Substitutions in an antibody against a RelE/ParE family toxin

The target is a type II toxin-antitoxin system RelE/ParE family toxin from Prevotellaceae: MVKILLLTPFKEVYRDIATYTLNEYGKTTLRKFTEEFTNITRRLADYPTSSPEEPLLKKLSHRYRSIIFRKNFKIIYRYEETSKVILLVDIWDMRMSTQNLMKKFKKKDCNK

The starting antibody Fv, numbered sequentially along each chain, is: VH: QVQLVQSGAEVKKPGASVKVSCKASGYTFTDHFMNWMRQAPGQGLEWMGWIDPIFGLTKYADKFQGRVTFTLDTSISTAYMELSRLRSDDTAVYYCAREDYELWALAYWGQGTLVTVSS VL: DVVMTQSPLSLPVTLGQPASISCRSSQSLVDDDGDSYLHWYLQKPGQSPQLLIYKASNRASGVPDRFSGSGSGTDFTLKISRVEAEDVGVYYCMQDLQPDDTFGQGTKLEIK

A model of the two together, with the target as the first chain:
Amino acid sequence: MVKILLLTPFKEVYRDIATYTLNEYGKTTLRKFTEEFTNITRRLADYPTSSPEEPLLKKLSHRYRSIIFRKNFKIIYRYEETSKVILLVDIWDMRMSTQNLMKKFKKKDCNK
Amino acid sequence: QVQLVQSGAEVKKPGASVKVSCKASGYTFTDHFMNWMRQAPGQGLEWMGWIDPIFGLTKYADKFQGRVTFTLDTSISTAYMELSRLRSDDTAVYYCAREDYELWALAYWGQGTLVTVSS
Amino acid sequence: DVVMTQSPLSLPVTLGQPASISCRSSQSLVDDDGDSYLHWYLQKPGQSPQLLIYKASNRASGVPDRFSGSGSGTDFTLKISRVEAEDVGVYYCMQDLQPDDTFGQGTKLEIK
């Protein structure tokens, strides 16, 4: 059984987005946000390598994959095949520049 | 068969705090928001707030902001509601209820916990 | 806060006869997708509340088809086509679109 672990940087970004969603768009939009996240985690547990590798992270020490979330976001994850664990690492706002996303991600990557 | 089992009745003095537990079974605890309501004797239902077990978000009703705290222990699938600086008008039956994200309504309720505040 | 107003507050009914309960909100309960976030609960004597109708018109699992909900926006109605003895209790409407979530005052249904 594939286990899903949410790393602290992921939780922090998720909480920020969820808080913004609640405050700006209300409870029903947050419920839809939550439902989509739950569906994604179920899919990843069933098919941990079905999402494409993330091209922007190709040269890093881990094989990072990404999956679209809420139209404008990507969930960044990696699959540890030996332990059968999916690590949810980050969420990217795809409206930000590629360079800014890479700078922020590289600062976080050493937390493994 | 989803089940929510709450802690037993409590008697408290004004100014004290109370912590009510709600133990969940029959579902994945982290998939659903937990709501808290109360009902004073002979009165209607009053929403107190909800907690999201995955994301750590809480929403407290304005009336209780600053006095109520929701917490979780996911290792034992248990939600907690703590109400501080108790007053006599906090005497009520307190309910936990699981929000069903497919129905988007409170489909499963605990049995209720009577909290009596008296001097 | 959204004020939920039920009428009547007391509803004596003869067995086998229809019953109707009105719920009016001070603000629209319709979301972006056209759903009305108005729910109906029954609290039988000595019991916890139970969900009857969600999103204005959908019966919860196990709820008999003699119960129906209708309405949109600000005006909602719960109908019981033929009242049975087991229908005794207090009926609450509840909205959870607008913060803070609010209940109506309750309608006590009794057999006369």
């Amino acid at each position: 059984m594939v286990k899903i672990l949410l790393l602290t940087p992921f939780k922090e970004v998720y909480r920020d987005i969820a808080t913004y969603t609640l405050n700006e768009y209300g409870k029903t939009t947050l419920r839809k946000f939550t439902e989509e996240f739950t569906n994604i985690t179920r899919r990843l547990a069933d098919y941990p390598t079905s999402s494409p590798e993330e091209p922007l992270l190709k040269k890093l020490s881990h094989r990072y994959r990404s999956i679209i979330f809420r139209k404008n976001f990507k969930i960044i994850y990696r699959y540890e095949e030996t332990s059968k664990v999916i690590l949810l690492v980050d969420i990217w706002d795809m409206r930000m520049s590629t360079q800014n996303l890479m700078k922020k991600f590289k600062k976080k990557d050493c937390n493994k | 068969q989803v089940q929510l089992v709450q802690s037993g009745a409590e008697v408290k003095k004004p100014g004290a705090s109370v912590k009510v537990s709600c133990k969940a079974s029959g579902y994945t605890f982290t998939d659903h928001f937990m709501n808290w309501m109360r009902q004073a004797p002979g009165q209607g239902l009053e929403w107190m707030g909800w907690i999201d077990p995955i994301f750590g978000l809480t929403k407290y009703a304005d009336k209780f902001q600053g006095r109520v705290t929701f917490t979780l222990d996911t290792s034992i699938s248990t939600a907690y509601m703590e109400l501080s600086r108790l007053r006599s008008d906090d005497t009520a039956v307190y309910y936990c209820a699981r929000e069903d994200y497919e129905l988007w309504a409170l489909a499963y309720w605990g049995q209720g916990t009577l909290v009596t505040v008296s001097s | 806060d959204v004020v939920m107003t039920q009428s009547p507050l007391s509803l004596p009914v003869t067995l086998g006869q229809p019953a109707s309960i009105s719920c009016r909100s001070s603000q629209s309960l319709v979301d972006d997708d056209g759903d009305s976030y108005l729910h109906w609960y029954l609290q039988k004597p000595g019991q916890s509340p139970q969900l009857l109708i969600y999103k204005a018109s959908n019966r919860a699992s196990g709820v008999p088809d003699r119960f129906s909900g209708s309405g949109s926006g600000t005006d909602f109605t719960l109908k019981i086509s033929r009242v049975e003895a087991e229908d005794v209790g207090v009926y609450y409407c509840m909205q959870d679109l607008q913060p803070d979530d609010t209940f109506g005052q309750g309608t006590k249904l009794e057999i006369k």

All structures here, and all gains or losses in binding, are computed rather than measured.

Is heavy p.Asn35Ser an improvement or a regression over the starting design, our first reference? A predicted regression. The antibody cannot be placed reliably on the target with either asparagine or the smaller serine at this CDR-H1 position, so contacts offer no explanation. Asparagine stays.

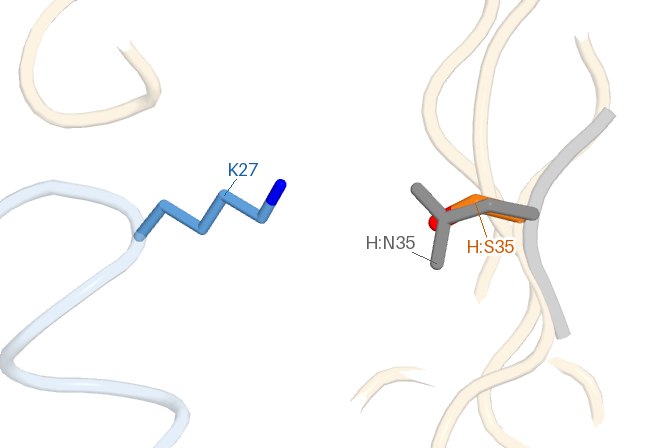
Heavy p.Asn35Ser with target Lys27, showing the old side chain in gray, the new one in orange and the target in blue. In every panel, a dashed line is a polar contact in that particular model; the description keeps to bonds found in a majority of the models.

Is there any binding penalty from light p.Tyr37Trp? None; it is a predicted bonus. The complex now takes a definite shape, with this CDR-L1 tryptophan lying against target Thr28 and Arg31. Its larger ring system plausibly offers a broader surface to the threonine and the long arginine side chain. This variant becomes the reference.

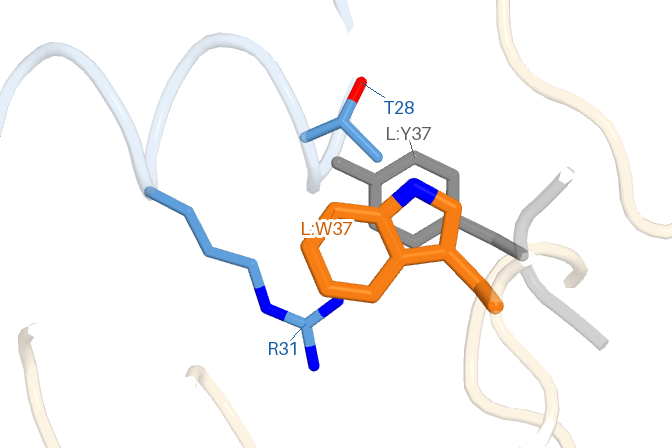
Light p.Tyr37Trp with target Thr28 and Arg31.

Suppose heavy p.Asp31Tyr/p.Trp104Tyr and light p.Trp37Gln are introduced: what happens to binding? It is expected to weaken, and the reference stands. Beforehand, heavy Asp31 forms a salt bridge with target Arg42, heavy Trp104 covers target Arg31, Thr34 and Glu35, and light Trp37 meets target Thr28 and Arg31. Afterwards, the antibody's placement is uncertain. Losing both tryptophans may be costly, but this trial cannot separate that from losing the charge.

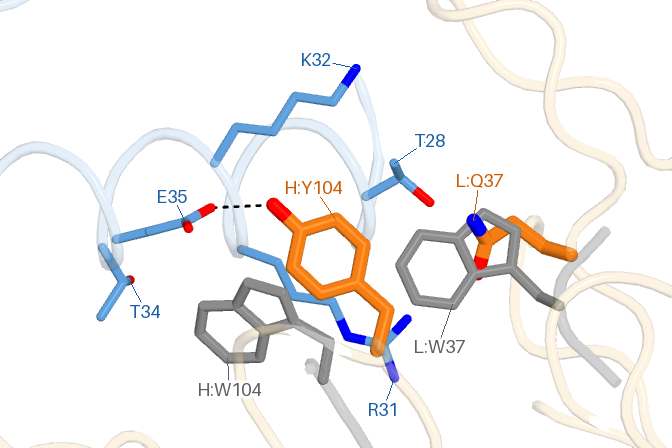
Heavy p.Trp104Tyr and light p.Trp37Gln with target Thr28, Arg31, Thr34 and Glu35.

What does heavy p.Phe33Ser do to binding? It weakens predicted binding and is dropped. The CDR-H1 phenylalanine rests against target Leu30, whereas the serine variant has no dependable binding geometry. A small polar side chain is probably a poor replacement for a ring beside a hydrophobic leucine.

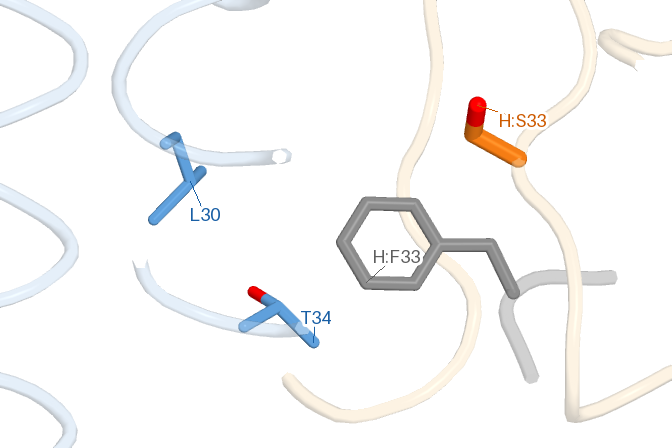
Heavy p.Phe33Ser with target Leu30 and Thr34.

Relative to the reference, would heavy p.Leu57Ala with light p.Leu97Val/p.Asp101Tyr be expected to raise or lower binding? Lower it, by a wide margin. In the reference, heavy Leu57 grazes target Thr19 and Leu30, light Leu97 grazes target Thr28, and light Asp101 forms a salt bridge with target Lys27. With the leucines shortened and the charge removed, no clear arrangement emerges. No single substitution can be blamed, and none is kept.

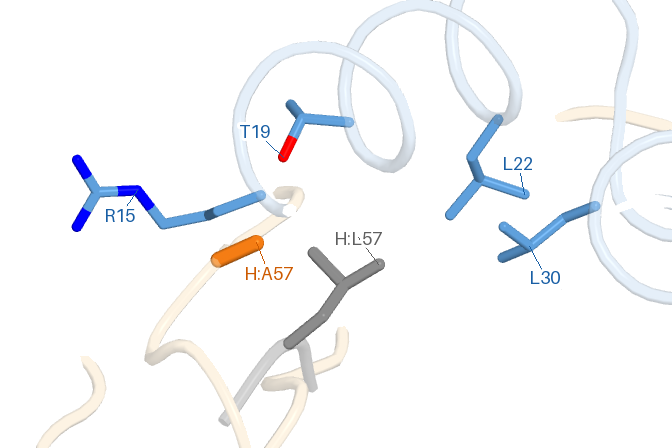
Heavy p.Leu57Ala with target Arg15, Thr19, Leu22 and Leu30.

Would heavy p.Tyr101Val with light p.Pro99Ala hurt the antibody's grip? No, the modelled grip improves, and both are carried forward. In CDR-H3, tyrosine lies against target Glu35, Thr38 and Arg42 and hydrogen-bonds to that arginine; the compact valine sits against target Thr34 and Glu35. In CDR-L3, proline has no lasting contact, while alanine makes a backbone hydrogen bond to target Lys27, perhaps because the loop is freer to adjust. The pair gains even though heavy Asp31 loses its salt bridge to target Arg42.

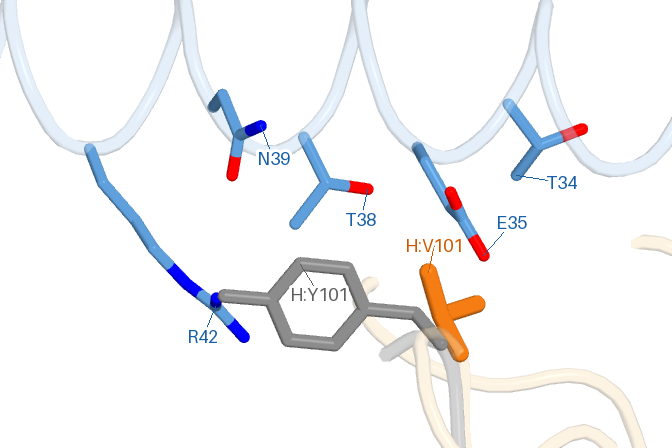
Heavy p.Tyr101Val with target Thr34, Glu35, Thr38 and Arg42.

In terms of binding, is light p.Asp101Ser an improvement or a regression? A predicted improvement, giving a new reference. The salt bridge from this position to target Lys27 becomes a hydrogen bond, while light Asp96 gains a salt bridge to that lysine and heavy Leu57 settles against target Thr19. A small neutral hydroxyl may let the lysine pair with another acid while still helping to hold it.

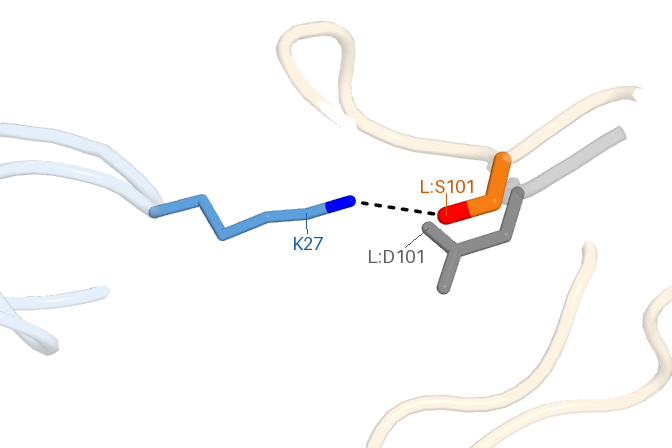
Light p.Asp101Ser with target Lys27.

Any binding penalty from light p.Leu97Ile? None is predicted, and no bonus either. Both isomers only brush target Lys27 and Thr28, which may be why the branching matters little. Heavy Ile54 loses its packing with target Leu6, and light Ala99 its backbone hydrogen bond to target Lys27, without evident cost. The reference keeps leucine.

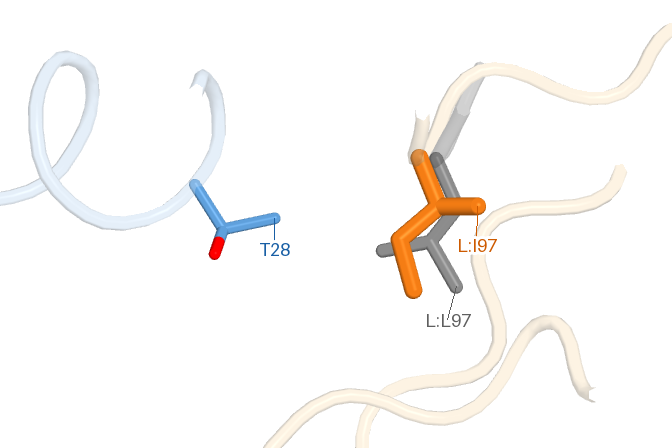
Light p.Leu97Ile with target Thr28.

Suppose the antibody carries heavy p.Gly56Asn/p.Trp104Pro: how does binding respond? It is predicted to weaken sharply, so neither is kept. Heavy Gly56 only skims target Arg15, but heavy Trp104 spans target Arg31, Thr34 and Glu35 and hydrogen-bonds to the glutamate. The variant cannot be positioned with confidence. Proline removes the aromatic surface and hydrogen-bond donor while constraining CDR-H3, making it the likelier cause, though it is not tested alone.

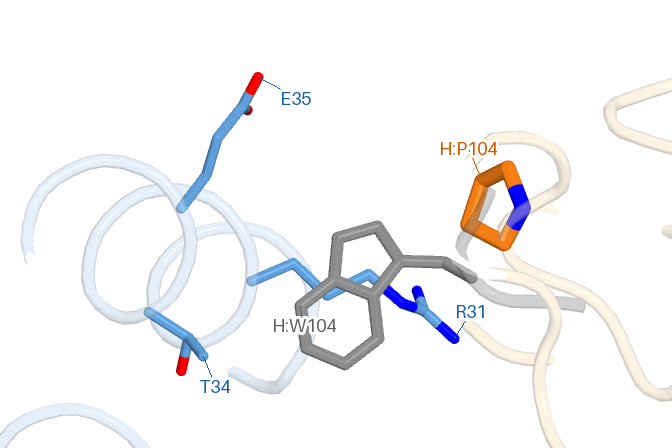
Heavy p.Trp104Pro with target Arg31, Thr34 and Glu35.

What does light p.Asp96Gln do to binding? It weakens computed binding, and aspartate stays. The acid forms salt bridges with target Lys27 and Arg31; neutral glutamine retains only the backbone hydrogen bond to that arginine. Neighbouring contacts shift too: heavy Glu99 picks up target Lys27, while light Ala99 lets go of it and light Trp37 leaves target Thr28. The replacement salt bridge apparently cannot make up for an acid placed to reach both basic residues.

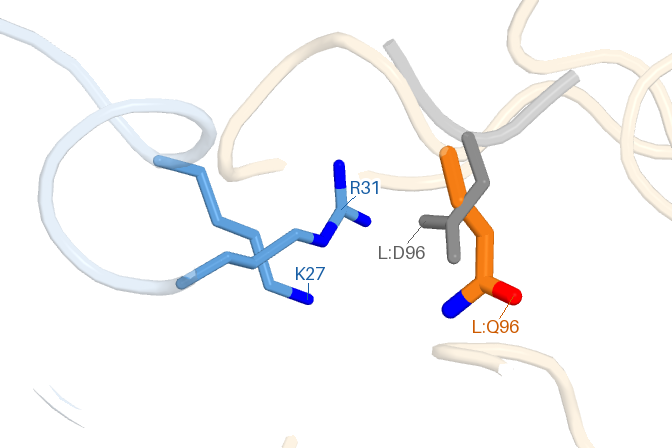
Light p.Asp96Gln with target Lys27 and Arg31.

Would heavy p.Asp52Glu/p.Ile54Thr with light p.Asp35Ile be expected to raise or lower binding? Raise it, most likely, and all three enter the reference. Heavy position 52 and light position 35 have no persistent target contact before or after. Heavy Ile54 packs against target Leu6, whereas threonine merely brushes target Leu6 and Lys11, and heavy Leu57 loses its packing with target Ala18. These contacts do not explain the gain.

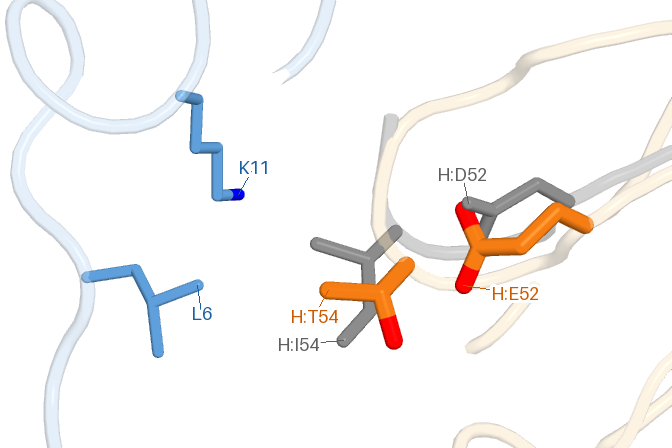
Heavy p.Asp52Glu/p.Ile54Thr with target Leu6 and Lys11.

Would heavy p.Phe33Tyr with light p.Asp96Leu hurt the grip on the target? Yes, predicted binding falls steeply, and both are discarded. Heavy Phe33 by now only grazes target Thr34, and tyrosine adds a hydrogen bond to it. Light Leu96 keeps the backbone hydrogen bond to target Arg31 but forfeits the salt bridges to target Lys27 and Arg31. As with glutamine, the missing charge is a likely cause, although the tyrosine may contribute.

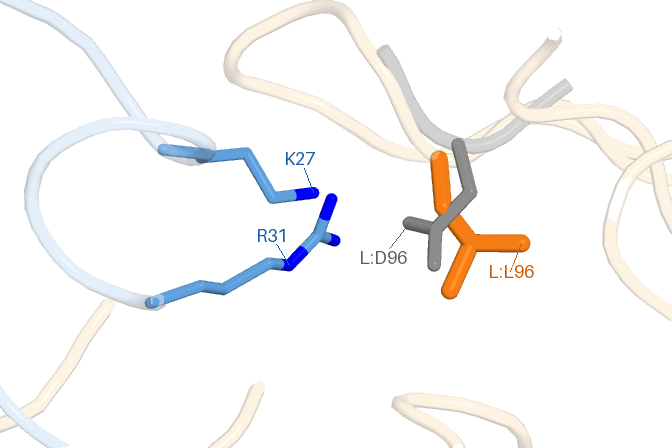
Light p.Asp96Leu with target Lys27 and Arg31.

Is heavy p.Phe55Trp an improvement or a regression over the reference? A large predicted regression. This CDR-H2 phenylalanine nestles among target Leu6, Phe10, Lys11, Tyr14 and Phe37, with a backbone hydrogen bond to target Arg15. Tryptophan packs against only target Lys11 and Arg15, suggesting that it is too bulky for the mostly hydrophobic pocket. New packing by heavy Leu57 and Val101 does not compensate, and phenylalanine stays.

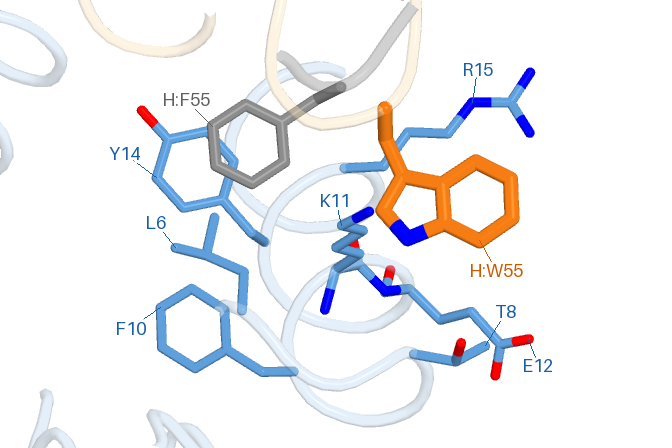
Heavy p.Phe55Trp with target Leu6, Phe10, Lys11, Tyr14 and Arg15.

Does light p.Ala99Glu/p.Ser101Trp carry any binding penalty? Yes, a large predicted one, so the reference is unchanged. Both positions lose their hydrogen bonds to target Lys27 and make only glancing contact, and light Asp96 loses its salt bridge to that lysine. Heavy Phe33 and Leu57 gain some packing, but the larger CDR-L3 side chains seem to disrupt the polar network around the lysine, despite the added negative charge.

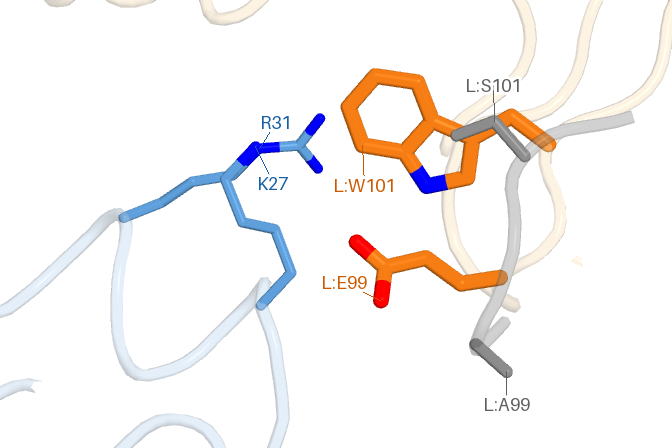
Light p.Ala99Glu/p.Ser101Trp with target Lys27 and Arg31.

Suppose heavy p.Asp31Ile/p.Gly56Arg/p.Thr58Ile is introduced: what happens to binding? It is predicted to improve, and all three are kept. Heavy Asp31 no longer has a stable partner, whereas isoleucine lies against target Thr34 and Phe37, plausibly extending the hydrophobic interface. Heavy position 56 still only skims target Arg15, and heavy position 58 makes no lasting contact. Heavy Leu57 gains packing with target Arg15 and Ala18, while heavy Val101 loses target Thr34. The credit belongs to the set.

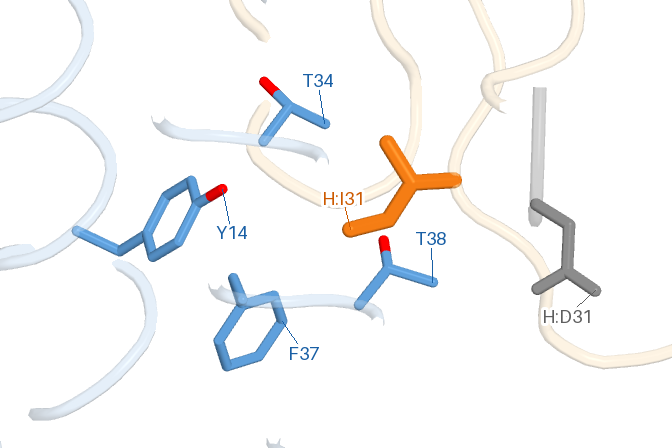
Heavy p.Asp31Ile with target Tyr14, Thr34, Phe37 and Thr38.

The best design overall combines heavy p.Asp31Ile/p.Asp52Glu/p.Ile54Thr/p.Gly56Arg/p.Thr58Ile/p.Tyr101Val with light p.Asp35Ile/p.Tyr37Trp/p.Pro99Ala/p.Asp101Ser. It has a confidently modelled interface and is predicted to bind far better than the start. Its sequence is: VH: QVQLVQSGAEVKKPGASVKVSCKASGYTFTIHFMNWMRQAPGQGLEWMGWIEPTFRLIKYADKFQGRVTFTLDTSISTAYMELSRLRSDDTAVYYCAREDVELWALAYWGQGTLVTVSS VL: DVVMTQSPLSLPVTLGQPASISCRSSQSLVDDDGISWLHWYLQKPGQSPQLLIYKASNRASGVPDRFSGSGSGTDFTLKISRVEAEDVGVYYCMQDLQADSTFGQGTKLEIK

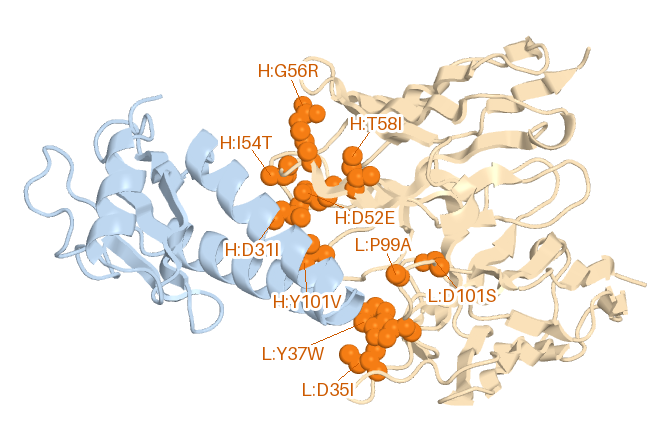
The final complex, with the target in pale blue, the antibody in pale orange and side chains that differ from the start as orange spheres.

For this target, the predictions favor closely fitted hydrophobic side chains alongside well-placed acids. Heavy position 55 is best served by phenylalanine, among target Leu6, Phe10, Tyr14 and Phe37, with heavy Phe29, Ile31, Trp50 and Leu57 adding further packing. Broad tryptophan rings at light 37 and heavy 104 suit the target helix from Thr28 to Glu35.

Target Lys27 and Arg31 favor an acid at light 96, supported by a small hydrogen-bonding side chain at light 101. Heavy Glu99, heavy Glu102 and light Asp33 pair with target Arg31, Arg42 and Lys32 respectively, though no trial tests them. The predictions argue against enlarging heavy Phe55, reducing heavy Phe33 to serine, neutralizing light Asp96, giving up light Trp37 and heavy Trp104, or crowding target Lys27 with bulky CDR-L3 side chains.